The target was a DUF4468 domain-containing protein from Aeromonas: MNIKYLMTQTMLVSAVSLFISGCAVGPDLTTISSSDIKPVTYDYSIPGASKEQLFKRARDHFATVYGDSRSVIRVEDEKEGLILGKGAVDWNLATGSPVIPYMSCVASYNIRFLAKDAKARLQIELIEGAPAFSQCSGWPLPTITAYKEILASFDGTSEGVKTALNGLGEESTFKDF

The starting design was a 63-residue minibinder: NESKKKQIERLRKFFKKIYEDLMEELEKAGLGEEVYERLKELIEEDMEESMEYIKELEEKVEQ

Backbone model:
Amino acid sequence: MNIKYLMTQTMLVSAVSLFISGCAVGPDLTTISSSDIKPVTYDYSIPGASKEQLFKRARDHFATVYGDSRSVIRVEDEKEGLILGKGAVDWNLATGSPVIPYMSCVASYNIRFLAKDAKARLQIELIEGAPAFSQCSGWPLPTITAYKEILASFDGTSEGVKTALNGLGEESTFKDF
Amino acid sequence: NESKKKQIERLRKFFKKIYEDLMEELEKAGLGEEVYERLKELIEEDMEESMEYIKELEEKVEQ
């Protein structure tokens, strides 16, 4: 048996064991910083749609999606085509504890929507701080891992808005009878 | 990035708050004495296990 080969196998097994143990029980506690929070902007081109049509489609969509107690639409300015509001997104804090391995936390975000003829803009920005309905008041900022997932959730939100702006949202199905 | 020490201290405070809130809800529940005492024991056992886990994390950082 080659001693060099045996020592290499031993080191690989030990490294794998440490890595597996770390992944299985290790906490994920590293938060983003306040300066990592950036507005995310989504621009839409909807040829042939008026400002008024795009505003109505977005308003109806937001009423459907943001109808829960964790959300609020604060401004609906039809003349300007402007909608302002807040939403909420869940994220998990991986504590690594055998008793409480994960906690379900909530982060709030601002939404800003503006319609113009044939185009629209949605902007989403995480709000620092745990909202009052979150179990995680001691964690004002999500972890790096959670923030990536939150940003992916924002992309999903944008896709729903895009569908609605093209007249294909759930709200249009209700009205087409 | 925060130091590992600060991250663990935040987790310790977070667990402490969770267990304090659980005990508060148990006190408000108005349960019978036997059920109350049994749930209190379970919460205290879970709390002790969580604090031991925190202690283990603290020891790892010092190494």
């Amino acid at each position: 048996m080659n001693i060099k080969y045996l020592m290499t196998q031993t080191m690989l097994v030990s490294a794998v064991s440490l890595f597996i143990s770390g992944c299985a029980v290790g906490p994920d506690l590293t938060t983003i910083s306040s300066s990592d929070i950036k507005p995310v902007t989504y621009d839409y081109s909807i040829p042939g749609a008026s400002k008024e049509q795009l505003f109505k489609r977005a308003r109806d969509h937001f009423a459907t999606v943001y109808g829960d107690s964790r959300s609020v639409i604060r401004v609906e300015d039809e003349k300007e085509g402007l909608i302002l509001g807040k939403g909420a997104v869940d994220w998990n804090l991986a504590t690594g504890s055998p008793v409480i391995p994960y906690m379900s936390c909530v982060a709030s975000y601002n939404i800003r929507f503006l319609a113009k003829d044939a185009k629209a803009r949605l902007q989403i920005e995480l709000i620092e701080g745990a909202p009052a309905f979150s179990q995680c008041s001691g964690w004002p900022l999500p972890t790096i891992t959670a923030y990536k997932e939150i940003l992916a959730s924002f992309d999903g939100t944008s896709e729903g808005v895009k569908t609605a702006l093209n007249g294909l949202g759930e709200e249009s199905t209700f009205k087409d009878f | 990035n925060e130091s590992k020490k600060k991250q663990i201290e935040r987790l310790r405070k977070f667990f402490k708050k969770i267990y304090e809130d659980l005990m508060e809800e148990l006190e408000k529940a108005g349960l019978g004495e036997e059920v109350y005492e049994r749930l209190k024991e379970l919460i205290e056992e879970d709390m002790e296990e969580s604090m031991e886990y925190i202690k283990e994390l603290e020891e790892k950082v010092e190494q």

The site was mostly loop. On the target it comprised Pro27 and Leu29 to Thr31, a stretch from Thr95 to Ile100 flanked by the strand residues Leu93 and Met103, and another from Gln135 to Trp139. The binder met it with two helices, the first using residues 7 to 19 and the second Asp46, Glu49, Tyr53 and Leu57. All structures, and all verdicts on whether binding rose, fell or held, were computed rather than measured. Below, mutated residues are the binder's, and the partners they touch are the target's.

The first candidate was Gln7Glu/Glu49Ile. Gln7 had rested on target Leu29 and hydrogen-bonded to Thr30, while Glu49 lay against Val99. Computed binding went up, making this the best design so far. Glu7 kept its hydrogen bond, Ile49 reached both Pro98 and Val99, and binder Ser50 bonded to Ser97, though binder Tyr53 lost its bond to Gly96. Isoleucine plausibly suited that nonpolar patch better than a carboxylate, but neither mutation was tested alone.

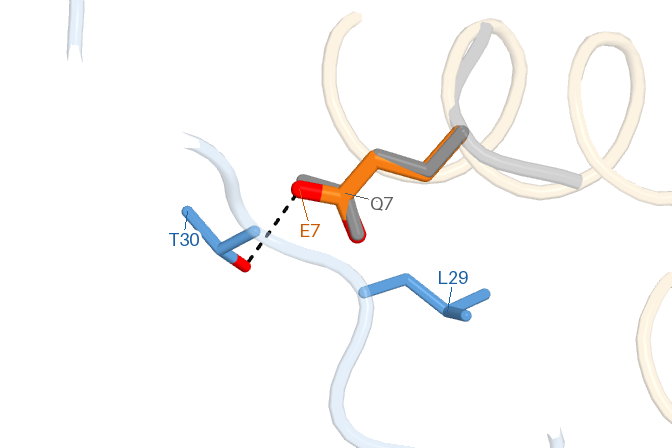
Gln7Glu beside Leu29 and Thr30, with the old side chain gray, the new one orange and target residues blue. Only one of the repeated predictions is pictured each time, with dashes for its possible hydrogen bonds; only those that persist from model to model count as bonds in the text.

Next came Glu7Asp/Arg10Glu/Phe14Leu. Glu7 had bonded to Thr30, Arg10 lay on Trp139, and Phe14 touched Leu93, Met103, Cys136 and Trp139. The candidate scored below the best design so far. Asp7, probably too short, lost Thr30; Glu10 stayed on Trp139; and Leu14 kept only Met103 and Trp139. Any of the three could have contributed.

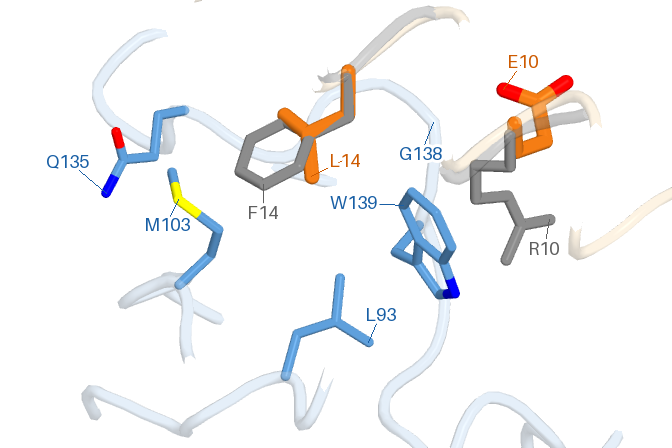
Phe14Leu and Arg10Glu near target Leu93, Met103 and Trp139, with the old binder overlaid on the new pose.

Leu11Gln/Phe14Lys replaced the leucine lying against Leu29 and Thr95, along with the same phenylalanine. Computed binding fell steeply, and the binder could not be placed reliably. Putting an amide and a charge against largely hydrophobic surface was the likely cost.

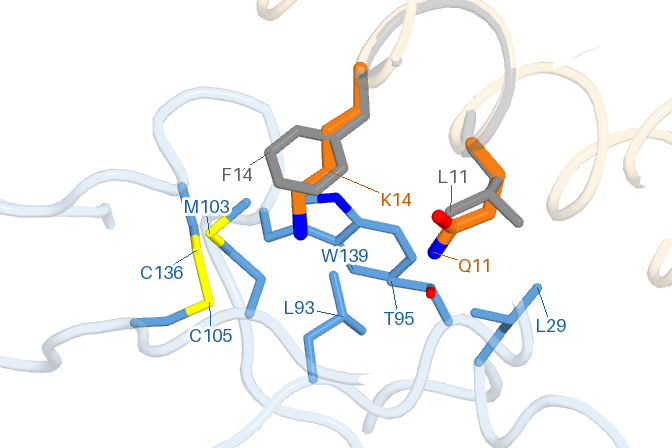
Phe14Lys and Leu11Gln overlaid on the earlier pose, near target Leu29, Thr95, Met103 and Trp139.

Glu7Arg/Arg10Met/Asp46Leu changed the residues touching Thr30, Trp139 and Val99, respectively. It was predicted to bind far worse, with no dependable model of the complex. Reversing the charge at position 7 may have hurt, but all three mutations altered charge and could not be separated.

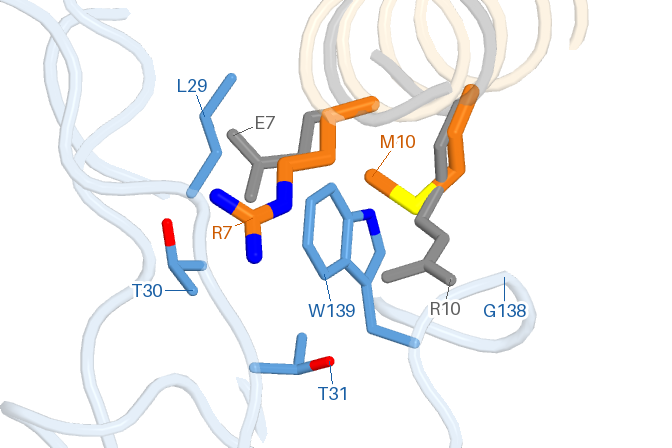
Arg10Met and Glu7Arg overlaid on the earlier pose, near target Leu29, Thr30 and Trp139.

In Glu7Met/Ile49Val, the old residues were the hydrogen-bond partner of Thr30 and the isoleucine on Pro98 and Val99. This scored far below the best design so far, and its position on the target was uncertain. Methionine is a poor partner for a hydroxyl and valine has less reach, so both contacts may have suffered.

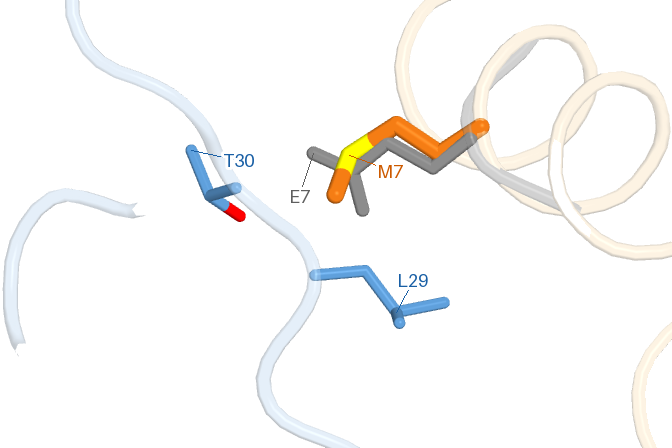
Glu7Met overlaid on the earlier pose, beside target Leu29 and Thr30.

Leu11Phe/Tyr53His altered the leucine on Leu29 and Thr95, and a tyrosine that bonded to the Thr95 backbone while lying along Gly96, Ser97 and Pro98. Computed binding dropped sharply, leaving no trustworthy structure. Phenylalanine may have crowded its space, and histidine may have fallen short of the backbone.

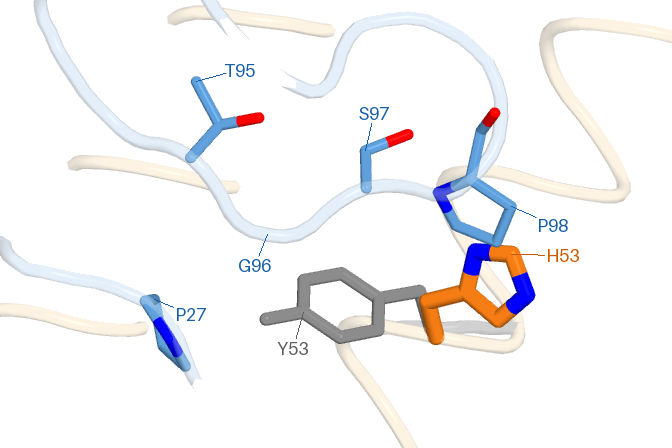
Tyr53His overlaid on the earlier pose, along target Thr95 to Pro98.

Leu11His/Lys17Thr changed that leucine again, plus a lysine that only grazed Ser137. The prediction was much worse binding and an unresolved pose. Since Lys17 made so little contact, I suspected the polar ring at position 11, although threonine can also weaken a helix.

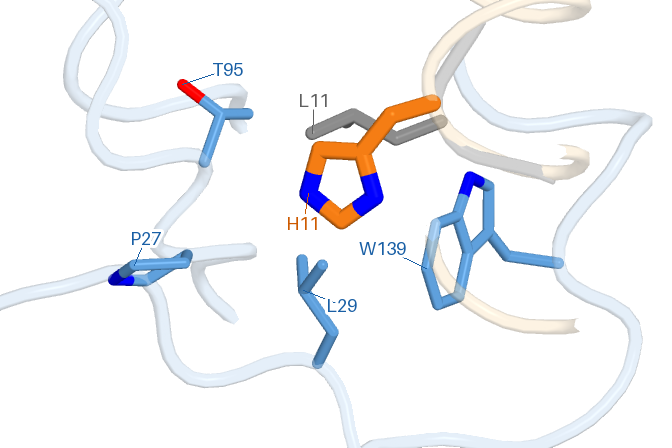
Leu11His overlaid on the earlier pose, near target Leu29, Thr95 and Trp139.

Phe14Leu/Leu57Phe shrank the residue spanning Leu93, Met103, Cys136 and Trp139, and enlarged the one resting on Pro27. Computed binding went down a long way. Without a reliable complex, lost packing at position 14 could not be told from crowding at 57.

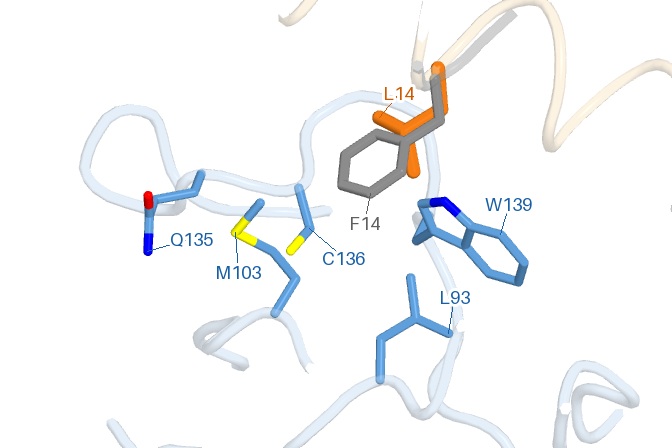
Phe14Leu overlaid on the earlier pose, near target Leu93, Met103, Cys136 and Trp139.

Asp46Ile/Tyr53His replaced the aspartate on Val99 and the tyrosine bonded to the Thr95 backbone. It was predicted to bind worse, and the pose was again doubtful. Both candidates containing His53 had now scored lower, which pointed to the missing tyrosine without proving it.

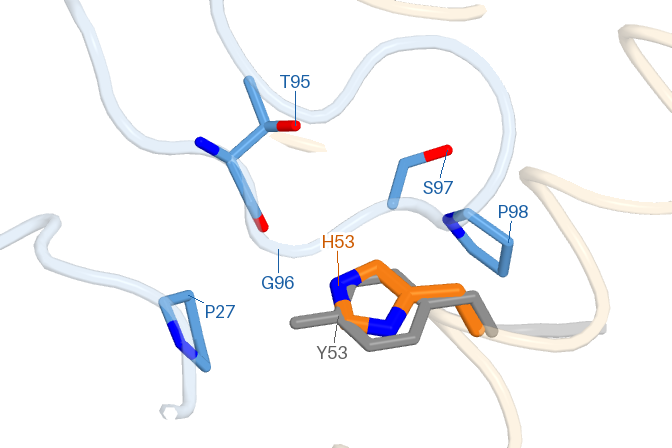
Tyr53His overlaid on the earlier pose, near target Pro27 and Thr95 to Pro98.

Lys4Arg/Phe14Leu/Ser50Asn involved a lysine that brushed Thr30, the phenylalanine reaching from Leu93 to Trp139, and the serine bonded to Ser97. Computed binding rose, and all three mutations were carried forward. Arg4 only skimmed Pro27 and Leu29, and Leu14 kept just Met103, but Asn50 held Ser97 while adding Val99. Binder Tyr53 regained its bond to Gly96 and Arg10 reached Gly138, although Ile49 left Pro98. A closer fit along the Thr95 loop may have paid for the smaller residue at 14. Leucine was evidently acceptable there, casting suspicion on its companions in the earlier candidates.

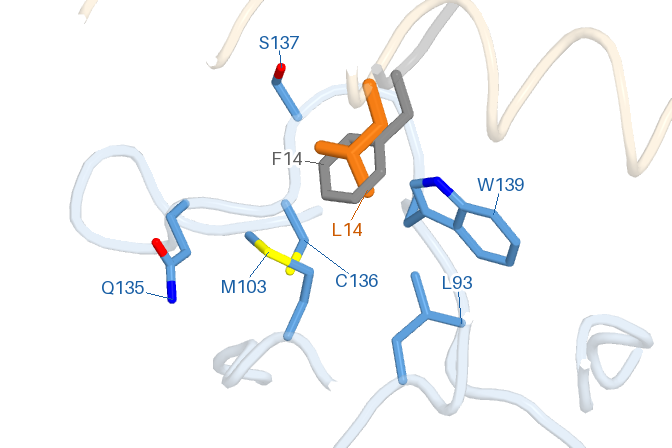
Phe14Leu near target Leu93, Met103, Cys136 and Trp139.

Leu14Ser/Tyr53Phe changed the leucine on Met103 and the tyrosine bonded to the backbone of Thr95 and Gly96. It scored far below the best design so far and found no convincing placement. Serine offers little hydrophobic surface and phenylalanine lacks the hydroxyl; either loss might have been enough.

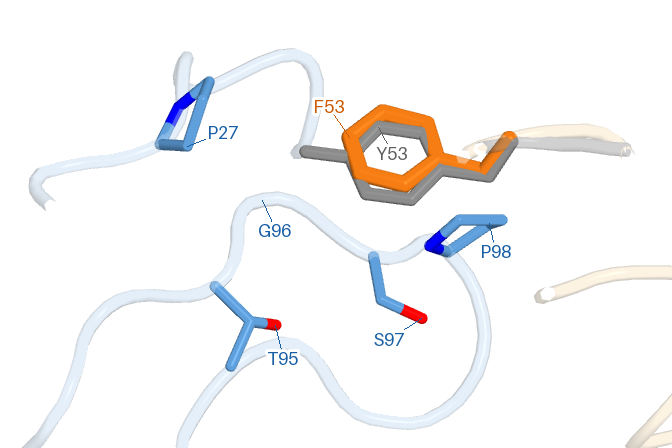
Tyr53Phe overlaid on the earlier pose, along target Thr95 to Pro98.

In Glu7Gln/Lys17Asn/Glu33Gly, Glu7 had bonded to Thr30, Lys17 had grazed Ser137, and Glu33 had no lasting partner. Computed binding was essentially unchanged, and the mutations were not kept. Gln7 touched only Leu29, while Asn17 and Gly33 stayed clear of the target. The Thr30 bond thus seemed dispensable here, hinting that the first candidate owed more to Ile49.

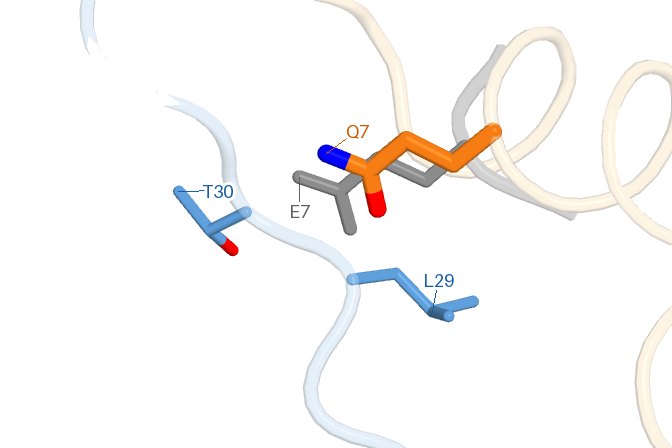
Glu7Gln beside target Leu29 and Thr30.

Ile18Tyr/Val61Ala changed an isoleucine that by then touched only Met103, and a valine with no regular target contact. The pair was predicted to bind better and became the best design so far. Tyr18 spanned Ile100 and Met103, and binder Tyr19 regained Ile100. With Ala61 still off the interface, the broader ring covering this hydrophobic pair was the likelier cause.

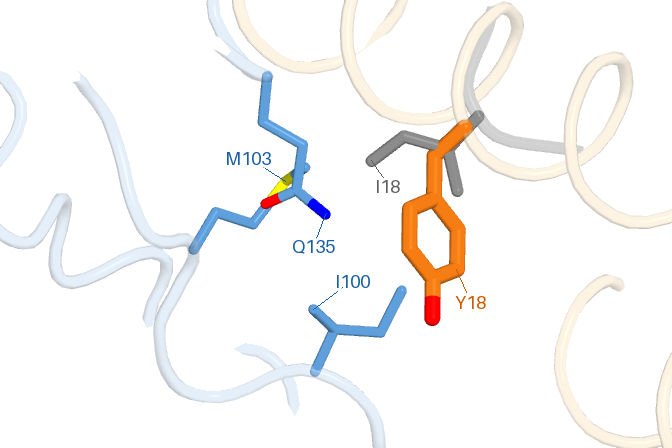
Ile18Tyr near target Ile100, Met103 and Gln135.

Tyr18Ala/Leu57Pro replaced that ring and a leucine now just brushing Pro27. Computed binding plunged, and no pose could be trusted. Alanine presumably uncovered Ile100 and Met103, while proline may have broken the second helix.

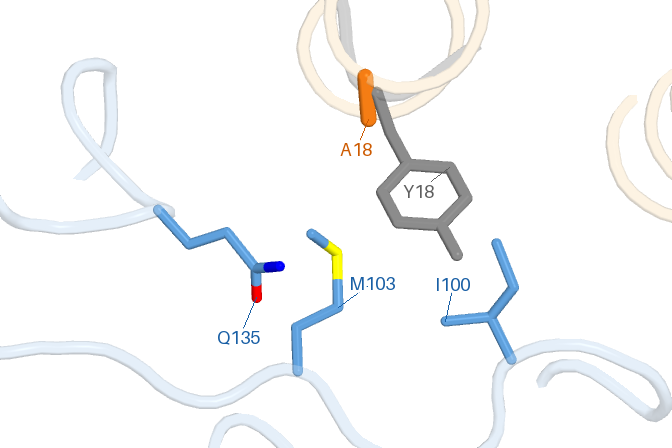
Tyr18Ala overlaid on the earlier pose, near target Ile100, Met103 and Gln135.

Phe15Leu/Tyr18Phe/Asn50Arg came next. Phe15 had touched Thr95, Ser97, Ile100 and Met103; Tyr18 shared the last two; and Asn50 bonded to Ser97 beside Val99. This was predicted to bind much worse, with an unreliable pose. Reduced packing at 15 or a long, charged side chain at 50 seemed likelier causes than the lost hydroxyl at 18.

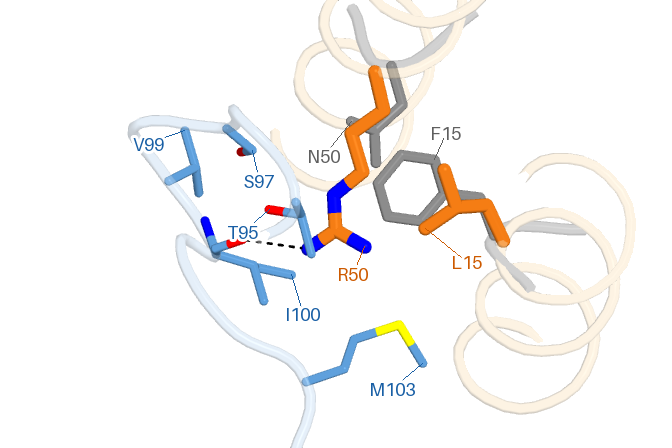
Asn50Arg and Phe15Leu near target Thr95, Ser97, Val99, Ile100 and Met103.

Leu11Tyr/Leu14Tyr enlarged two leucines, one on Leu29 and Thr95 and the other on Met103. The candidate scored well below the best design so far and could not be positioned with confidence. Position 14 had once housed an aromatic ring, so crowding at 11 was my first guess, though burying either hydroxyl could also have hurt.

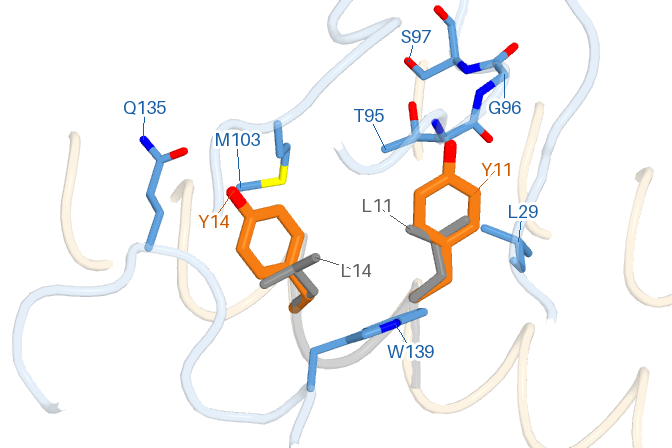
Leu14Tyr and Leu11Tyr overlaid on the earlier pose, near target Leu29, Thr95, Met103 and Trp139.

Glu7Thr/Lys17Tyr/Asn50Tyr altered the hydrogen-bond partners of Thr30 and Ser97, and the lysine at the edge of Ser137. Computed binding went down heavily, without a credible complex. As with arginine, a large residue at 50 may not have fitted against the loop, but that remained conjecture.

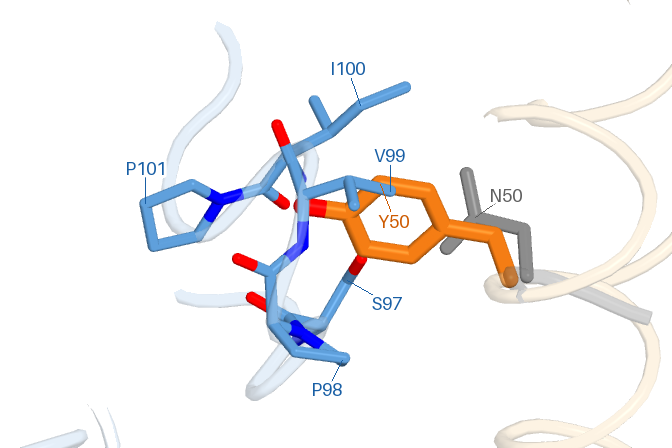
Asn50Tyr overlaid on the earlier pose, along target Ser97 to Pro101.

Ser3Gln/Asp46Ile changed a serine with no steady partner and the aspartate on Val99. It scored above the best design so far and took its place. Gln3 merely brushed Thr30, whereas Ile46 settled on Ile100. Binder Leu14 gained Cys136, though Phe15 left Ser97 and both Phe15 and Tyr19 left Ile100. Trading a charge for a hydrophobe beside this nonpolar loop probably helped, which also made His53 the likelier culprit in Asp46Ile/Tyr53His.

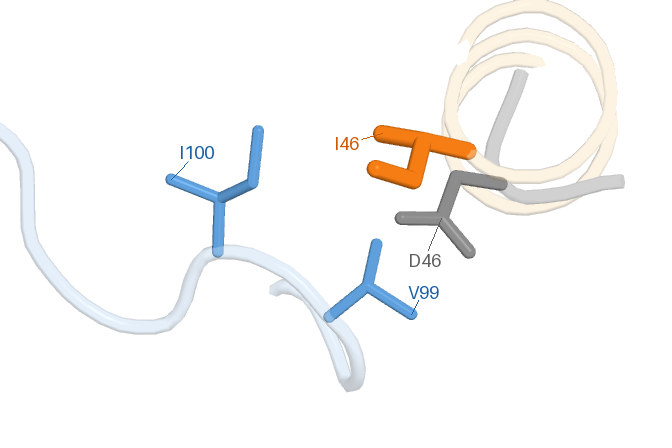
Asp46Ile beside target Val99 and Ile100.

Leu14Trp/Ile46Val replaced the leucine on Met103 and Cys136 and the isoleucine on Ile100. Computed binding went down. Trp14 touched Ile100 and Met103 and bonded to the Gln135 backbone, but binder Phe15 and Tyr18 both lost Met103, Phe15 traded Thr95 for Ser97, and Val46 hardly reached Val99 or Ile100. The indole seemed to displace its neighbours just as valine loosened the second helix's hold.

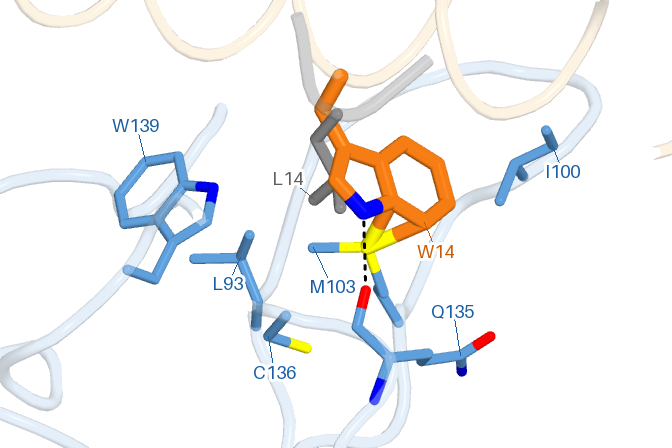
Leu14Trp near target Ile100, Met103, Gln135 and Trp139.

The overall best design was therefore the Ser3Gln/Asp46Ile candidate: NEQRKKEIERLRKLFKKYYEDLMEELEKAGLGEEVYERLKELIEEIMEINMEYIKELEEKAEQ

It carried Ser3Gln/Lys4Arg/Gln7Glu/Phe14Leu/Ile18Tyr/Asp46Ile/Glu49Ile/Ser50Asn/Val61Ala, had a confidently modelled interface, and was predicted to bind far better than the start.

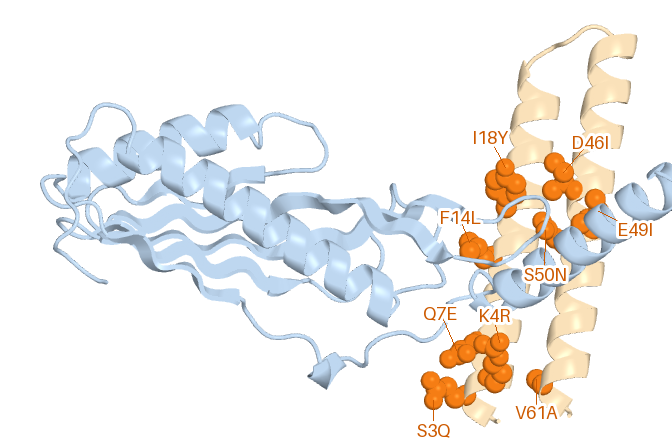
The final complex, with the target pale blue, the binder pale orange and side chains that differ from the start as orange spheres.

For this target, the predictions favored hydrophobic cover with a few well-placed hydrogen bonds, though mutations always came in groups, so each preference is an inference. On the binder's first helix, that meant Leu11 against target Leu29 and Thr95, a moderately sized hydrophobe at 14 on Met103 and Cys136, Phe15 on Thr95 and Met103, and Tyr18 across Ile100 and Met103. At the rim, glutamate or glutamine served at 7 near Leu29 and Thr30, and Arg10 lay on Gly138 and Trp139. On the second helix, they favored isoleucines at 46 and 49 for Ile100 and Val99, a compact polar residue at 50 for Ser97, and Tyr53 bonded to the backbone of Thr95 and Gly96. They argued against polar or aromatic replacements for Leu11, polar or very large residues at 14, bulk at 50, shortening the isoleucines, proline within the helix, and giving up Tyr53.